# A nanobody against an Oenococcus oeni prealbumin-like domain

## The starting design

The starting design was a nanobody directed at a prealbumin-like fold domain-containing protein from Oenococcus oeni. All structures and binding effects here are computed estimates that would need confirming by experiment. Numbering runs sequentially along each chain, with no antibody scheme.

Target sequence: MTVAADDQENAVVLTKTDSDSSTNKVLQGAVFDLYKSDGTKVASDLTTDANGQIEYQNQNLTAGDYYFVEIKAPEGYQLSTKHFDFTVSMNSESSVKVAVSDQE

Starting binder sequence: QVQLVESGGSLVQPGGSLRLSCAASGRTFSIYMMGWFRQAPGKEREFVAAISSSGRYTNYADSAKGRFTLSRDNTKNTVYLQMNSLKPDDTAVYYCAAFLPGPPPGSGEPKIYWGQGTQVTVSS

This is the structural model for those sequences.
């Protein structure tokens, strides 16, 4: 369905890859928590699937600044301590995309 | 905001075991992901293990897998690193770390709180 932009505002897609850019390998099994920029936890235990993706769709994704924090690295990868920031806009026409990577 | 005090570091023979403890003081220990790093003389500080705030997920460096076990007790504001089958290469100062889940406003990078370190020496 081509939905009004409002339906698209409620989704963010995280894609997890190997940090070695030559591989473009996606990584299943990484677990993340999601926060608003003020430190409020929005969601927990979000896990990347076989395509290396988390799709988070929720009416609680209001316009504002957010970040993901990795709490479990995929097997064989180093845990990242970075915050992976993104912004949800009021009238976005598509899902927000967040690219993250881990070093093997 | 949080202060970390490590204990349990000692001299031990190869093959031995040690349990390190990290006591945290501060308001909401249960919100922090907690971890251990170590630094040997002349080397950079390296990750050893981390445990999620709930205790549900653990992460280990390859050098620690199968030998070290990280746990936490949120009622005692303490994390524990059980180290078994110790090797001379495990000799290092071990540092407790707390990862602030939310940054202070305007930061963008996580704040990591470090303990003072506890010396582990594995020697025959």
């Amino acid at each position: 369905m081509t939905v009004a932009a409002d339906d698209q505002e409620n989704a963010v897609v995280l894609t997890k890859t190997d940090s070695d850019s030559s591989t473009n390998k996606v990584l299943q099994g990484a677990v993340f928590d999601l926060y608003k920029s003020d430190g409020t936890k929005v969601a927990s235990d979000l896990t990347t699937d076989a395509n290396g993706q988390i799709e988070y769709q929720n009416q609680n994704l209001t316009a504002g600044d957010y970040y993901f924090v990795e709490i479990k690295a995929p097997e064989g990868y180093q845990l990242s301590t970075k915050h992976f920031d993104f912004t949800v806009s009021m009238n976005s026409e598509s899902s927000v995309k967040v690219a993250v990577s881990d070093q093997e | 905001q949080v202060q970390l005090v490590e204990s349990g570091g000692s001299l031990v023979q190869p093959g031995g075991s040690l349990r390190l403890s990290c006591a945290a003081s501060g308001r909401t220990f249960s919100i922090y992901m907690m971890g251990w790093f170590r630094q040997a003389p002349g080397k950079e500080r390296e990750f050893v293990a981390a445990i999620s705030s709930s205790g549900r997920y653990t992460n280990y460096a390859d050098s620690a897998k199968g030998r070290f076990t990280l746990s936490r007790d949120n009622t005692k504001n303490t994390v524990y690193l059980q180290m078994n089958s110790l090797k001379p290469d495990d000799t290092a100062v071990y540092y407790c770390a707390a990862f602030l889940p939310g940054p202070p406003p305007g930061s963008g990078e996580p704040k990591i709180y470090w303990g003072q370190g506890t010396q582990v020496t594995v020697s025959s």

The binder lay across several target strands and their neighboring loops. M33 of CDR1 and S52 of CDR2 rested on target I71. Also in CDR2, Y57 covered target V31, D45, I71 and K72, while T58 made a backbone hydrogen bond to K72. Binder N59 hydrogen-bonded to the backbone of target I71 and A73 and leaned on K72 and L79. Salt bridges joined binder R56 to target D45 and framework K65 to target E75.

In CDR3, P101 and G102 met the target around Y35 and Y67, and F99 and P110 reached the target loop at T81. Each trial was built on and compared with the baseline, the best design up to that point.

## The three loops at the target's strands

Trial 1 was S53W+P101A+P110V, and the predicted call was better binding. In CDR3, V110 kept the proline's contacts with target T81 and H83 and added a backbone-to-backbone hydrogen bond with T81, plausibly because valine has the amide hydrogen that proline lacks. A101 stayed on target Y35 but gave up a backbone bond to Y67, and W53 in CDR2 found no lasting partner. Binder Y32 also settled onto target V69 and I71, and binder E109 bonded to T81. The three replacements were carried forward together, their shares of the gain unknown.

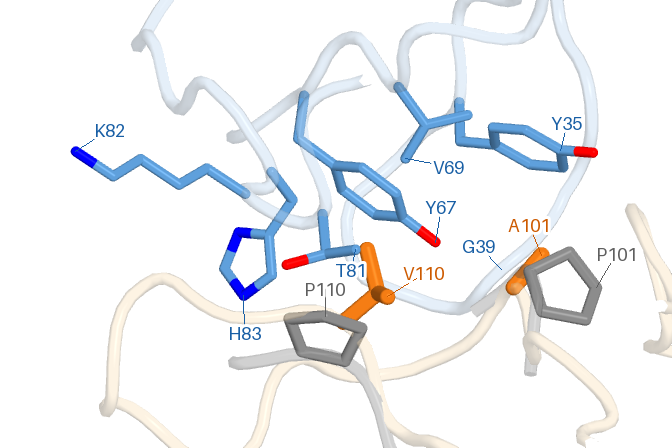
P110V and P101A near target Y35, T81 and H83, with old side chains gray, new ones orange and target residues blue. Each close-up shows one of several predicted models, with close polar atoms joined by dashes; the text counts only contacts that most of the models share.

Carrying Y57L+T58Y+N59K in trial 2, the binder was predicted to bind far worse than the baseline. It had no reliable placement on the target, so no new contacts could be read. These consecutive CDR2 residues had all gripped the target around K72, and a lysine at 59 may have been unwelcome beside that positive charge.

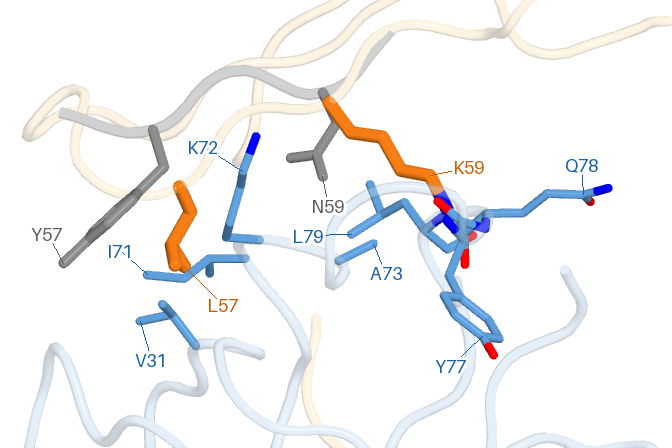
Y57L and N59K overlaid on the earlier pose, near target V31, I71 and K72.

Trial 3 tested Y32P+A101G, and modelled binding moved sharply downward. In CDR1, P32 touched target Y35 in place of the tyrosine's partners, V69 and I71. G101, with no side chain, left Y35 and only grazed target Y67. The loss of nonpolar cover probably outweighed a new contact between binder V110 and target K82.

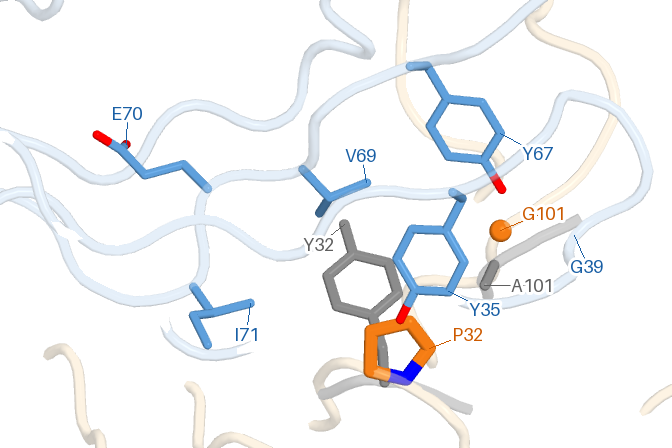
Y32P and A101G near target Y35, V69 and I71.

The short version for trial 4, Y57M+N59T+G108Q, was that the binder was predicted to bind much more weakly. No dependable pose emerged. Methionine lacks the flat ring that had spanned target V31, I71 and K72, and threonine may be too short to copy the backbone bonds of binder N59. The CDR3 replacement, at a residue bonded to the backbone of target H83, could also have contributed.

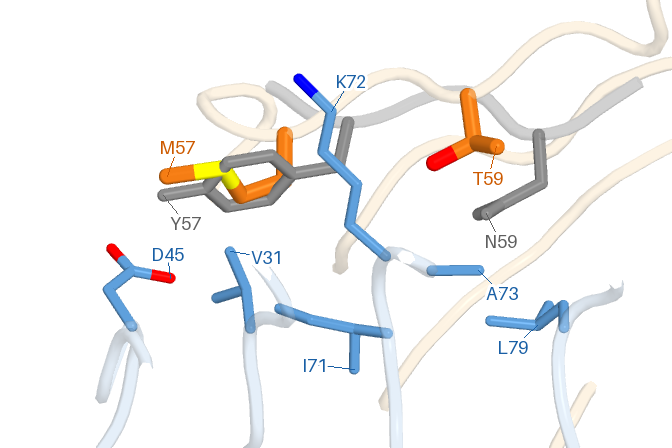
Y57M and N59T near target I71, K72 and A73.

In trial 5, the F29S+S52T change helped predicted binding. Binder S52 had no stable contact in the baseline, whereas T52, one methyl group larger, rested against the hydrophobic target I71. Position 29 in CDR1 had no steady partner with either residue. Binder V110 also gained target V69, while binder Y57 slipped off D45. Threonine offered the more direct explanation, though it was not tested alone, and both replacements entered the baseline.

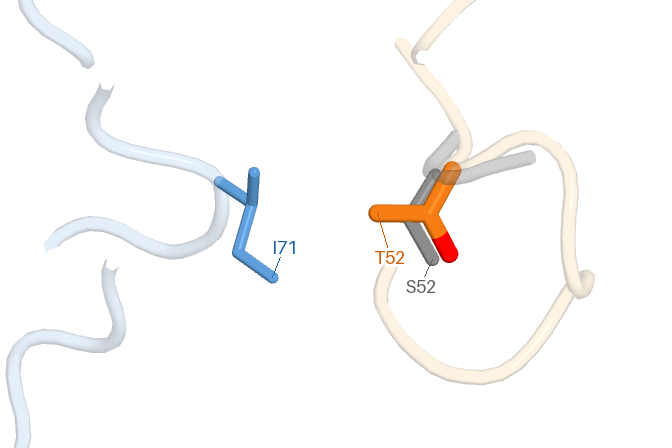
S52T beside target I71.

## CDR3 and the target loop from T81 to H83

After Y57I+V110L in trial 6, computed affinity stood far below that of the baseline. L110 kept all of valine's contacts and added target K82, which binder E109 stopped touching. I57 held target I71 and K72 but no longer reached V31. Losing the ring was a plausible cause, though the longer leucine may also have disturbed CDR3.

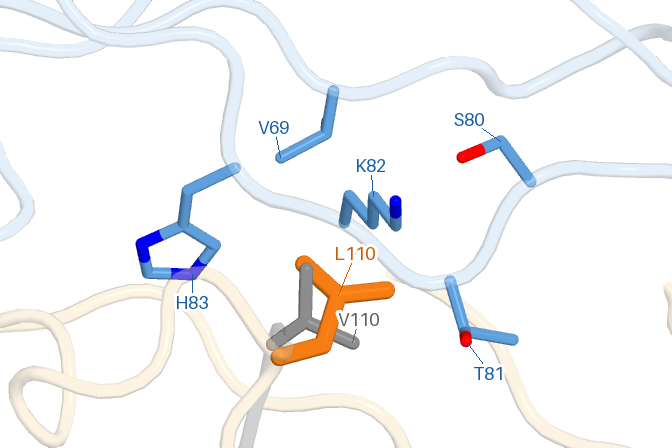
V110L near target V69, T81, K82 and H83.

For L100V+G106R in trial 7, the predicted call was no real difference, and the baseline stayed. Neither CDR3 position held the target before or after, which probably explained the tolerance. Binder M33 lost its contact with target I71 at no evident cost.

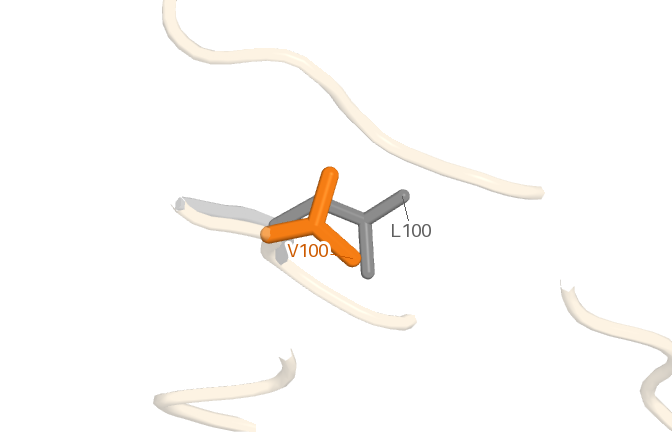
L100V, with no target residue close enough to draw.

With G106R+K111L in trial 8, the binder was expected to bind much like the baseline, and neither replacement was kept. Again, both CDR3 positions lacked a steady partner with old or new side chains. Binder Y57 regained target D45 and binder M33 left I71, with no apparent net effect.

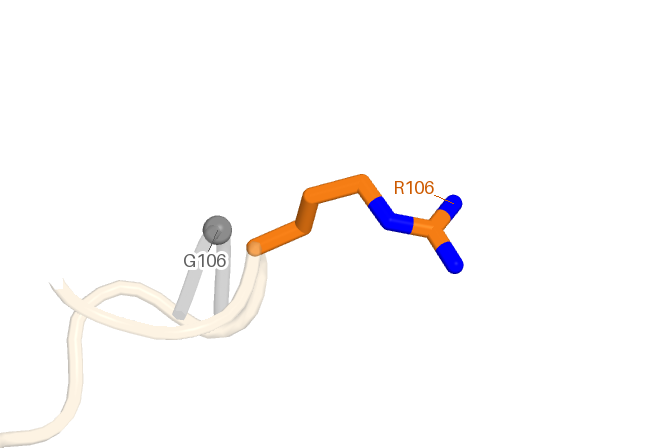
G106R, with no target residue in drawing range.

## Around target I71 and H83

Trial 9 introduced Y32I+N59W, and the model put binding far below the baseline. The binder could not be placed with confidence. Tryptophan is much bulkier than asparagine and probably could not reproduce its hydrogen bonds to the backbone of target I71 and A73. Isoleucine also removed the ring that had covered target V69 and I71.

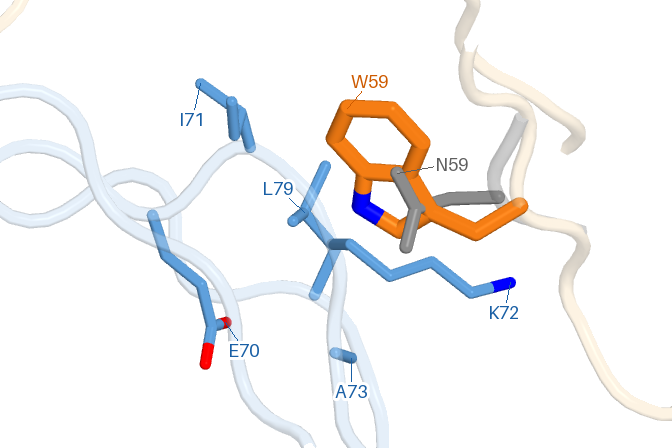
N59W overlaid on the earlier pose, near target I71, A73 and L79.

In short, P103L+V110F in trial 10 was predicted to weaken binding. F110 lay against target S37, Y67 and H83, abandoning valine's hold on V69 and T81, backbone bond included. L103 only brushed target D38, where proline had sat. Binder P104 and G108 lost target H83, and binder E109 lost its bond to T81. The ring may have been too large, or the loop may have needed its proline to keep its shape.

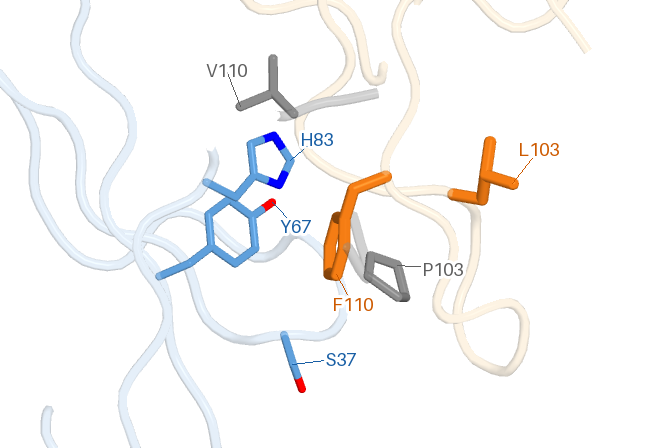
V110F and P103L near target S37, Y67 and H83, with the old binder overlaid on the new pose.

Trial 11's change, Y32H+P103S+G108M, badly hurt predicted binding. The smaller, more polar H32 kept target V69 but lost I71. S103 left target D38 and only skimmed S37, Y67 and H83. M108 preserved the backbone bond to target H83, but binder P104 came off that residue and binder E109 came off K82. Both CDR1 and CDR3 seemed to have loosened.

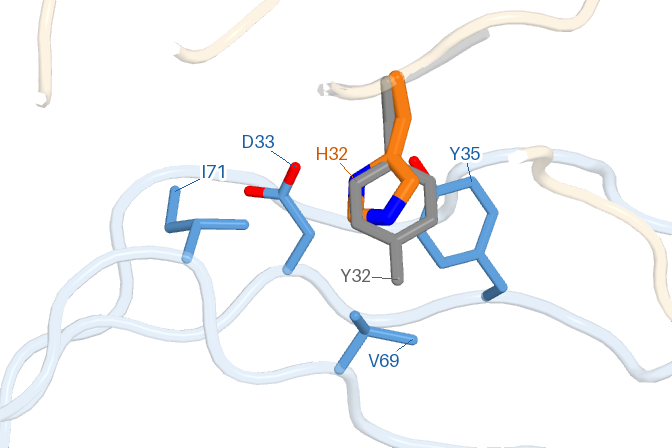
Y32H near target Y35, V69 and I71.

Following N59Y+P103F in trial 12, estimated affinity was far beneath the baseline's. No trustworthy pose was found. An aromatic ring at 59 probably fitted poorly where a small amide had met the target backbone, although losing the CDR3 proline beside target D38 could have mattered too.

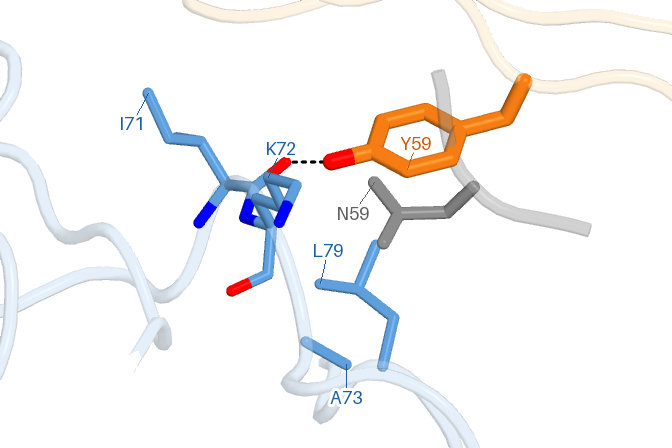
N59Y near target I71, K72, A73 and L79.

Trial 13 combined Y57K+N59L+A101M, and the computed call was far worse binding. The pose was again too uncertain to read. Leucine is close to asparagine in size, but its side chain cannot hydrogen-bond, and K57 would have brought a positive charge near target K72. The effect of methionine beside target Y35 could not be separated from these.

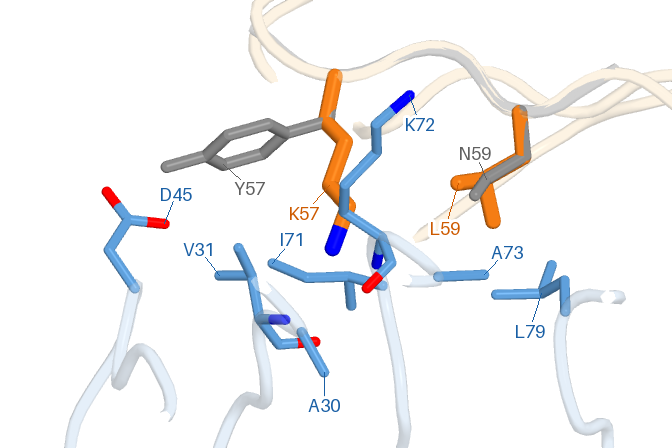
Y57K and N59L overlaid on the earlier pose, near target V31, I71 and K72.

## From target D45 across to Y35 and T81

Bearing R56E+G106S in trial 14, the binder was modelled to bind about as well as the baseline, which was retained. E56 traded a salt bridge with target D45 for a nearby like charge, and position 106 still had no firm contact. The contacts did not explain this tolerance, though water may have screened the charges.

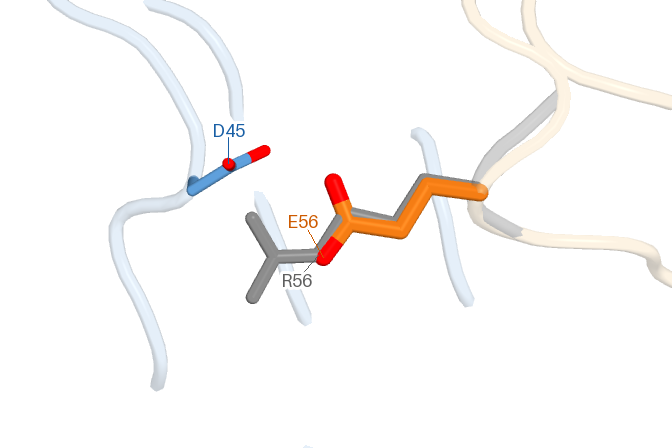
R56E beside target D45.

With Y57P+F99L in trial 15, modelled binding fell steeply. P57 kept target I71 and K72 but lost V31, and proline may also have strained CDR2. In CDR3, L99 sat against target T81, which phenylalanine had only grazed in the baseline. Binder I112 joined it there, while binder V110 lost target V69. The added contacts at T81 evidently did not compensate.

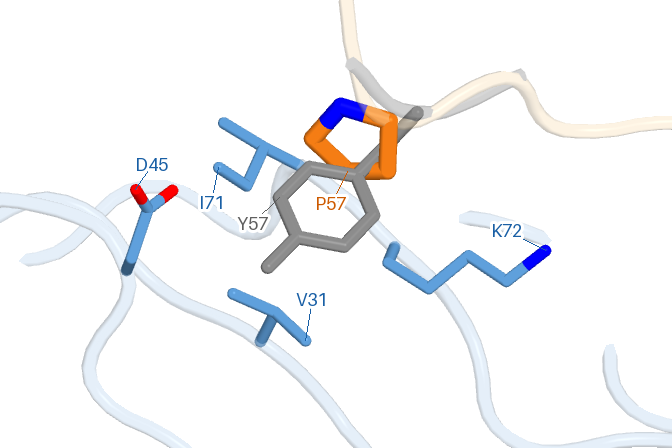
Y57P near target V31, I71 and K72.

The summary for trial 16, A101P+V110P, was a predicted drop in binding. With the starting prolines restored, P110 still touched target T81 but lost its backbone bond there, along with V69 and H83. P101 kept target Y35 and added G39, and binder G108 gained a backbone bond to D85. However, binder Y32 and M33 left target I71, and binder P104 left H83. This supported the CDR3 pair from trial 1 without separating its members.

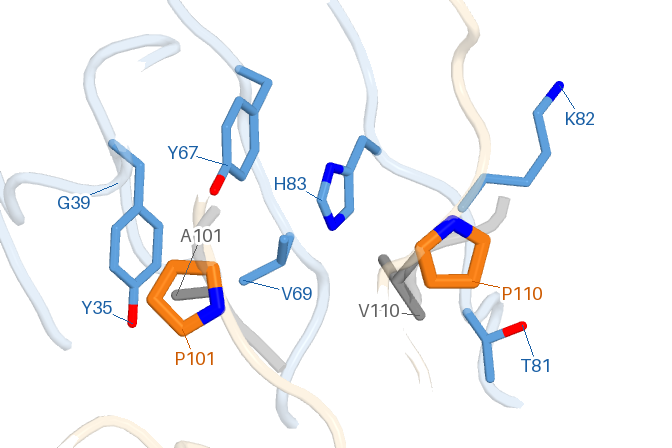
V110P and A101P near target Y35, V69, T81 and H83.

In trial 17, the Y32F+R56S+Y57S change was predicted to hurt binding. F32 preserved the contacts with target V69 and I71, and S56 swapped the salt bridge to target D45 for a hydrogen bond. S57 touched only target K72, losing V31 and I71, and binder M33 also left I71. Since position 56 had tolerated even a charge reversal, the missing ring at 57 was the likeliest cause.

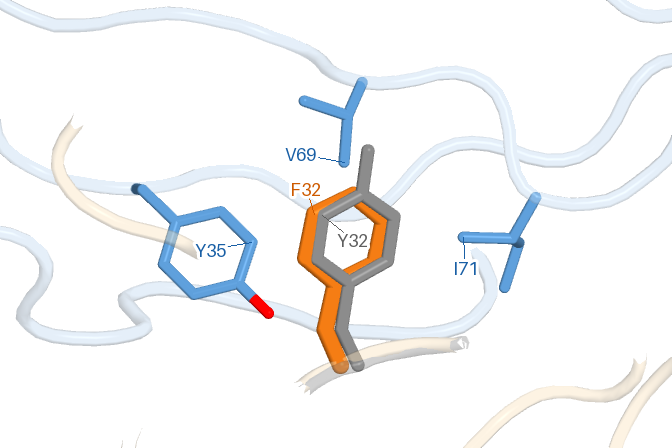
Y32F near target Y35, V69 and I71.

Y32K+E109N, in trial 18, left predicted affinity far under the baseline's. K32 reached target V69 but not I71, which binder T52 also lost. In CDR3, N109 merely skimmed the loop where glutamate had bonded to target T81 and lain against K82. Lysine probably suited the nonpolar patch poorly, while asparagine lacked glutamate's reach and its charge opposite K82.

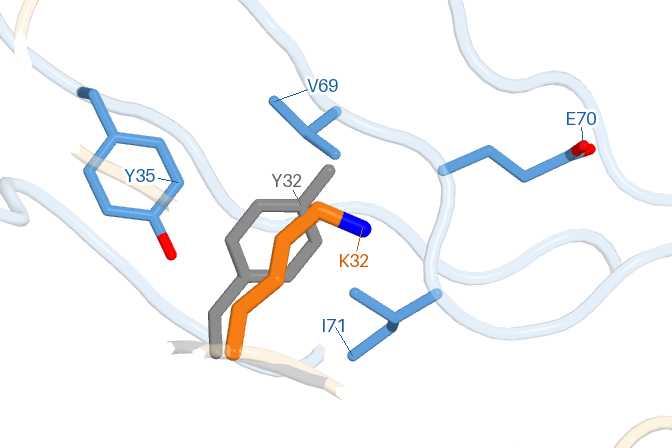
Y32K near target V69, E70 and I71.

For Y57G+A101Y+G108N in trial 19, the predicted call was much worse binding. G57 retained only a faint touch on target I71. Y101 covered target Y35 and G39, and N108 kept the backbone bond to H83. Binder S107 and I112 gained contacts with target H83 and T81 respectively, while binder M33 lost I71 and binder V110 lost V69. The extra CDR3 contacts apparently could not make up for the missing tyrosine in CDR2.

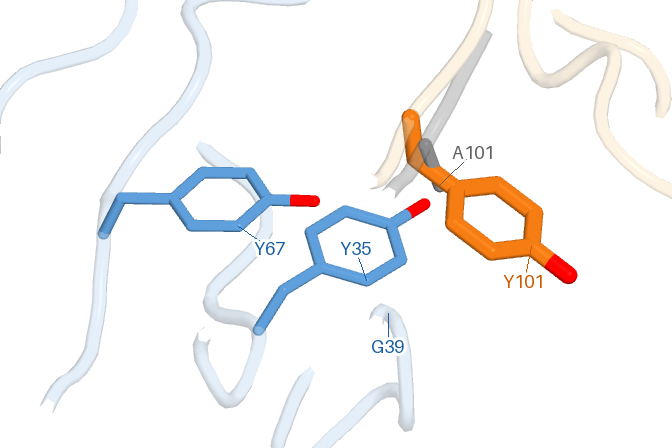
A101Y near target Y35, G39 and Y67.

## The whole interface

The best design came from trial 5 and carried F29S+S52T+S53W+P101A+P110V. It was predicted to bind better than the starting design, with moderate confidence in the modelled interface.

Final binder sequence: QVQLVESGGSLVQPGGSLRLSCAASGRTSSIYMMGWFRQAPGKEREFVAAITWSGRYTNYADSAKGRFTLSRDNTKNTVYLQMNSLKPDDTAVYYCAAFLAGPPPGSGEVKIYWGQGTQVTVSS

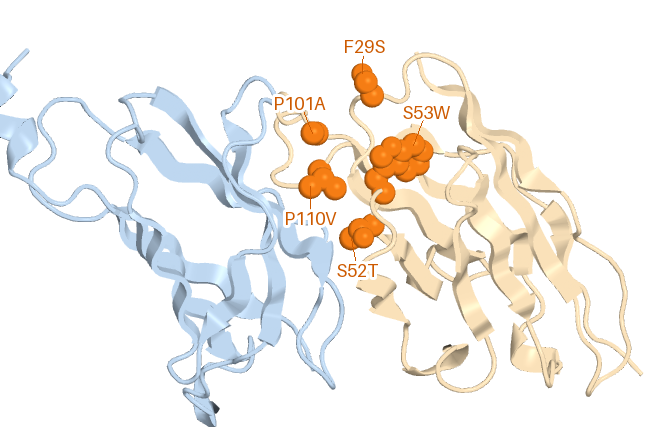
The final complex, with the target pale blue, the binder pale orange and side chains that differ from the start as orange spheres.

The predictions favored broad nonpolar cover over target V31, V69 and I71, supplied by aromatic rings at binder 32 and 57 and a small threonine at 52. Beside these, they favored binder N59, whose compact amide bonded to the target backbone at I71 and A73. Every variant lacking Y57 or Y32 fared worse, and every variant lacking N59 had no reliable pose, although each also carried other replacements.

Along target T81 to H83, the predictions favored a modest hydrophobic residue with a free backbone amide at binder 110, best met by valine, and glutamate at 109. The rest of CDR3 did best with A101 against target Y35, P103 against D38 and G108 beside H83. Binder positions 56, 100, 106 and 111 tolerated the replacements in the neutral trials but offered no predicted gain.

On these predictions, the things to avoid were non-aromatic residues at binder 57, polar residues or proline at 32, any departure from asparagine at 59, and proline or a larger side chain at 110.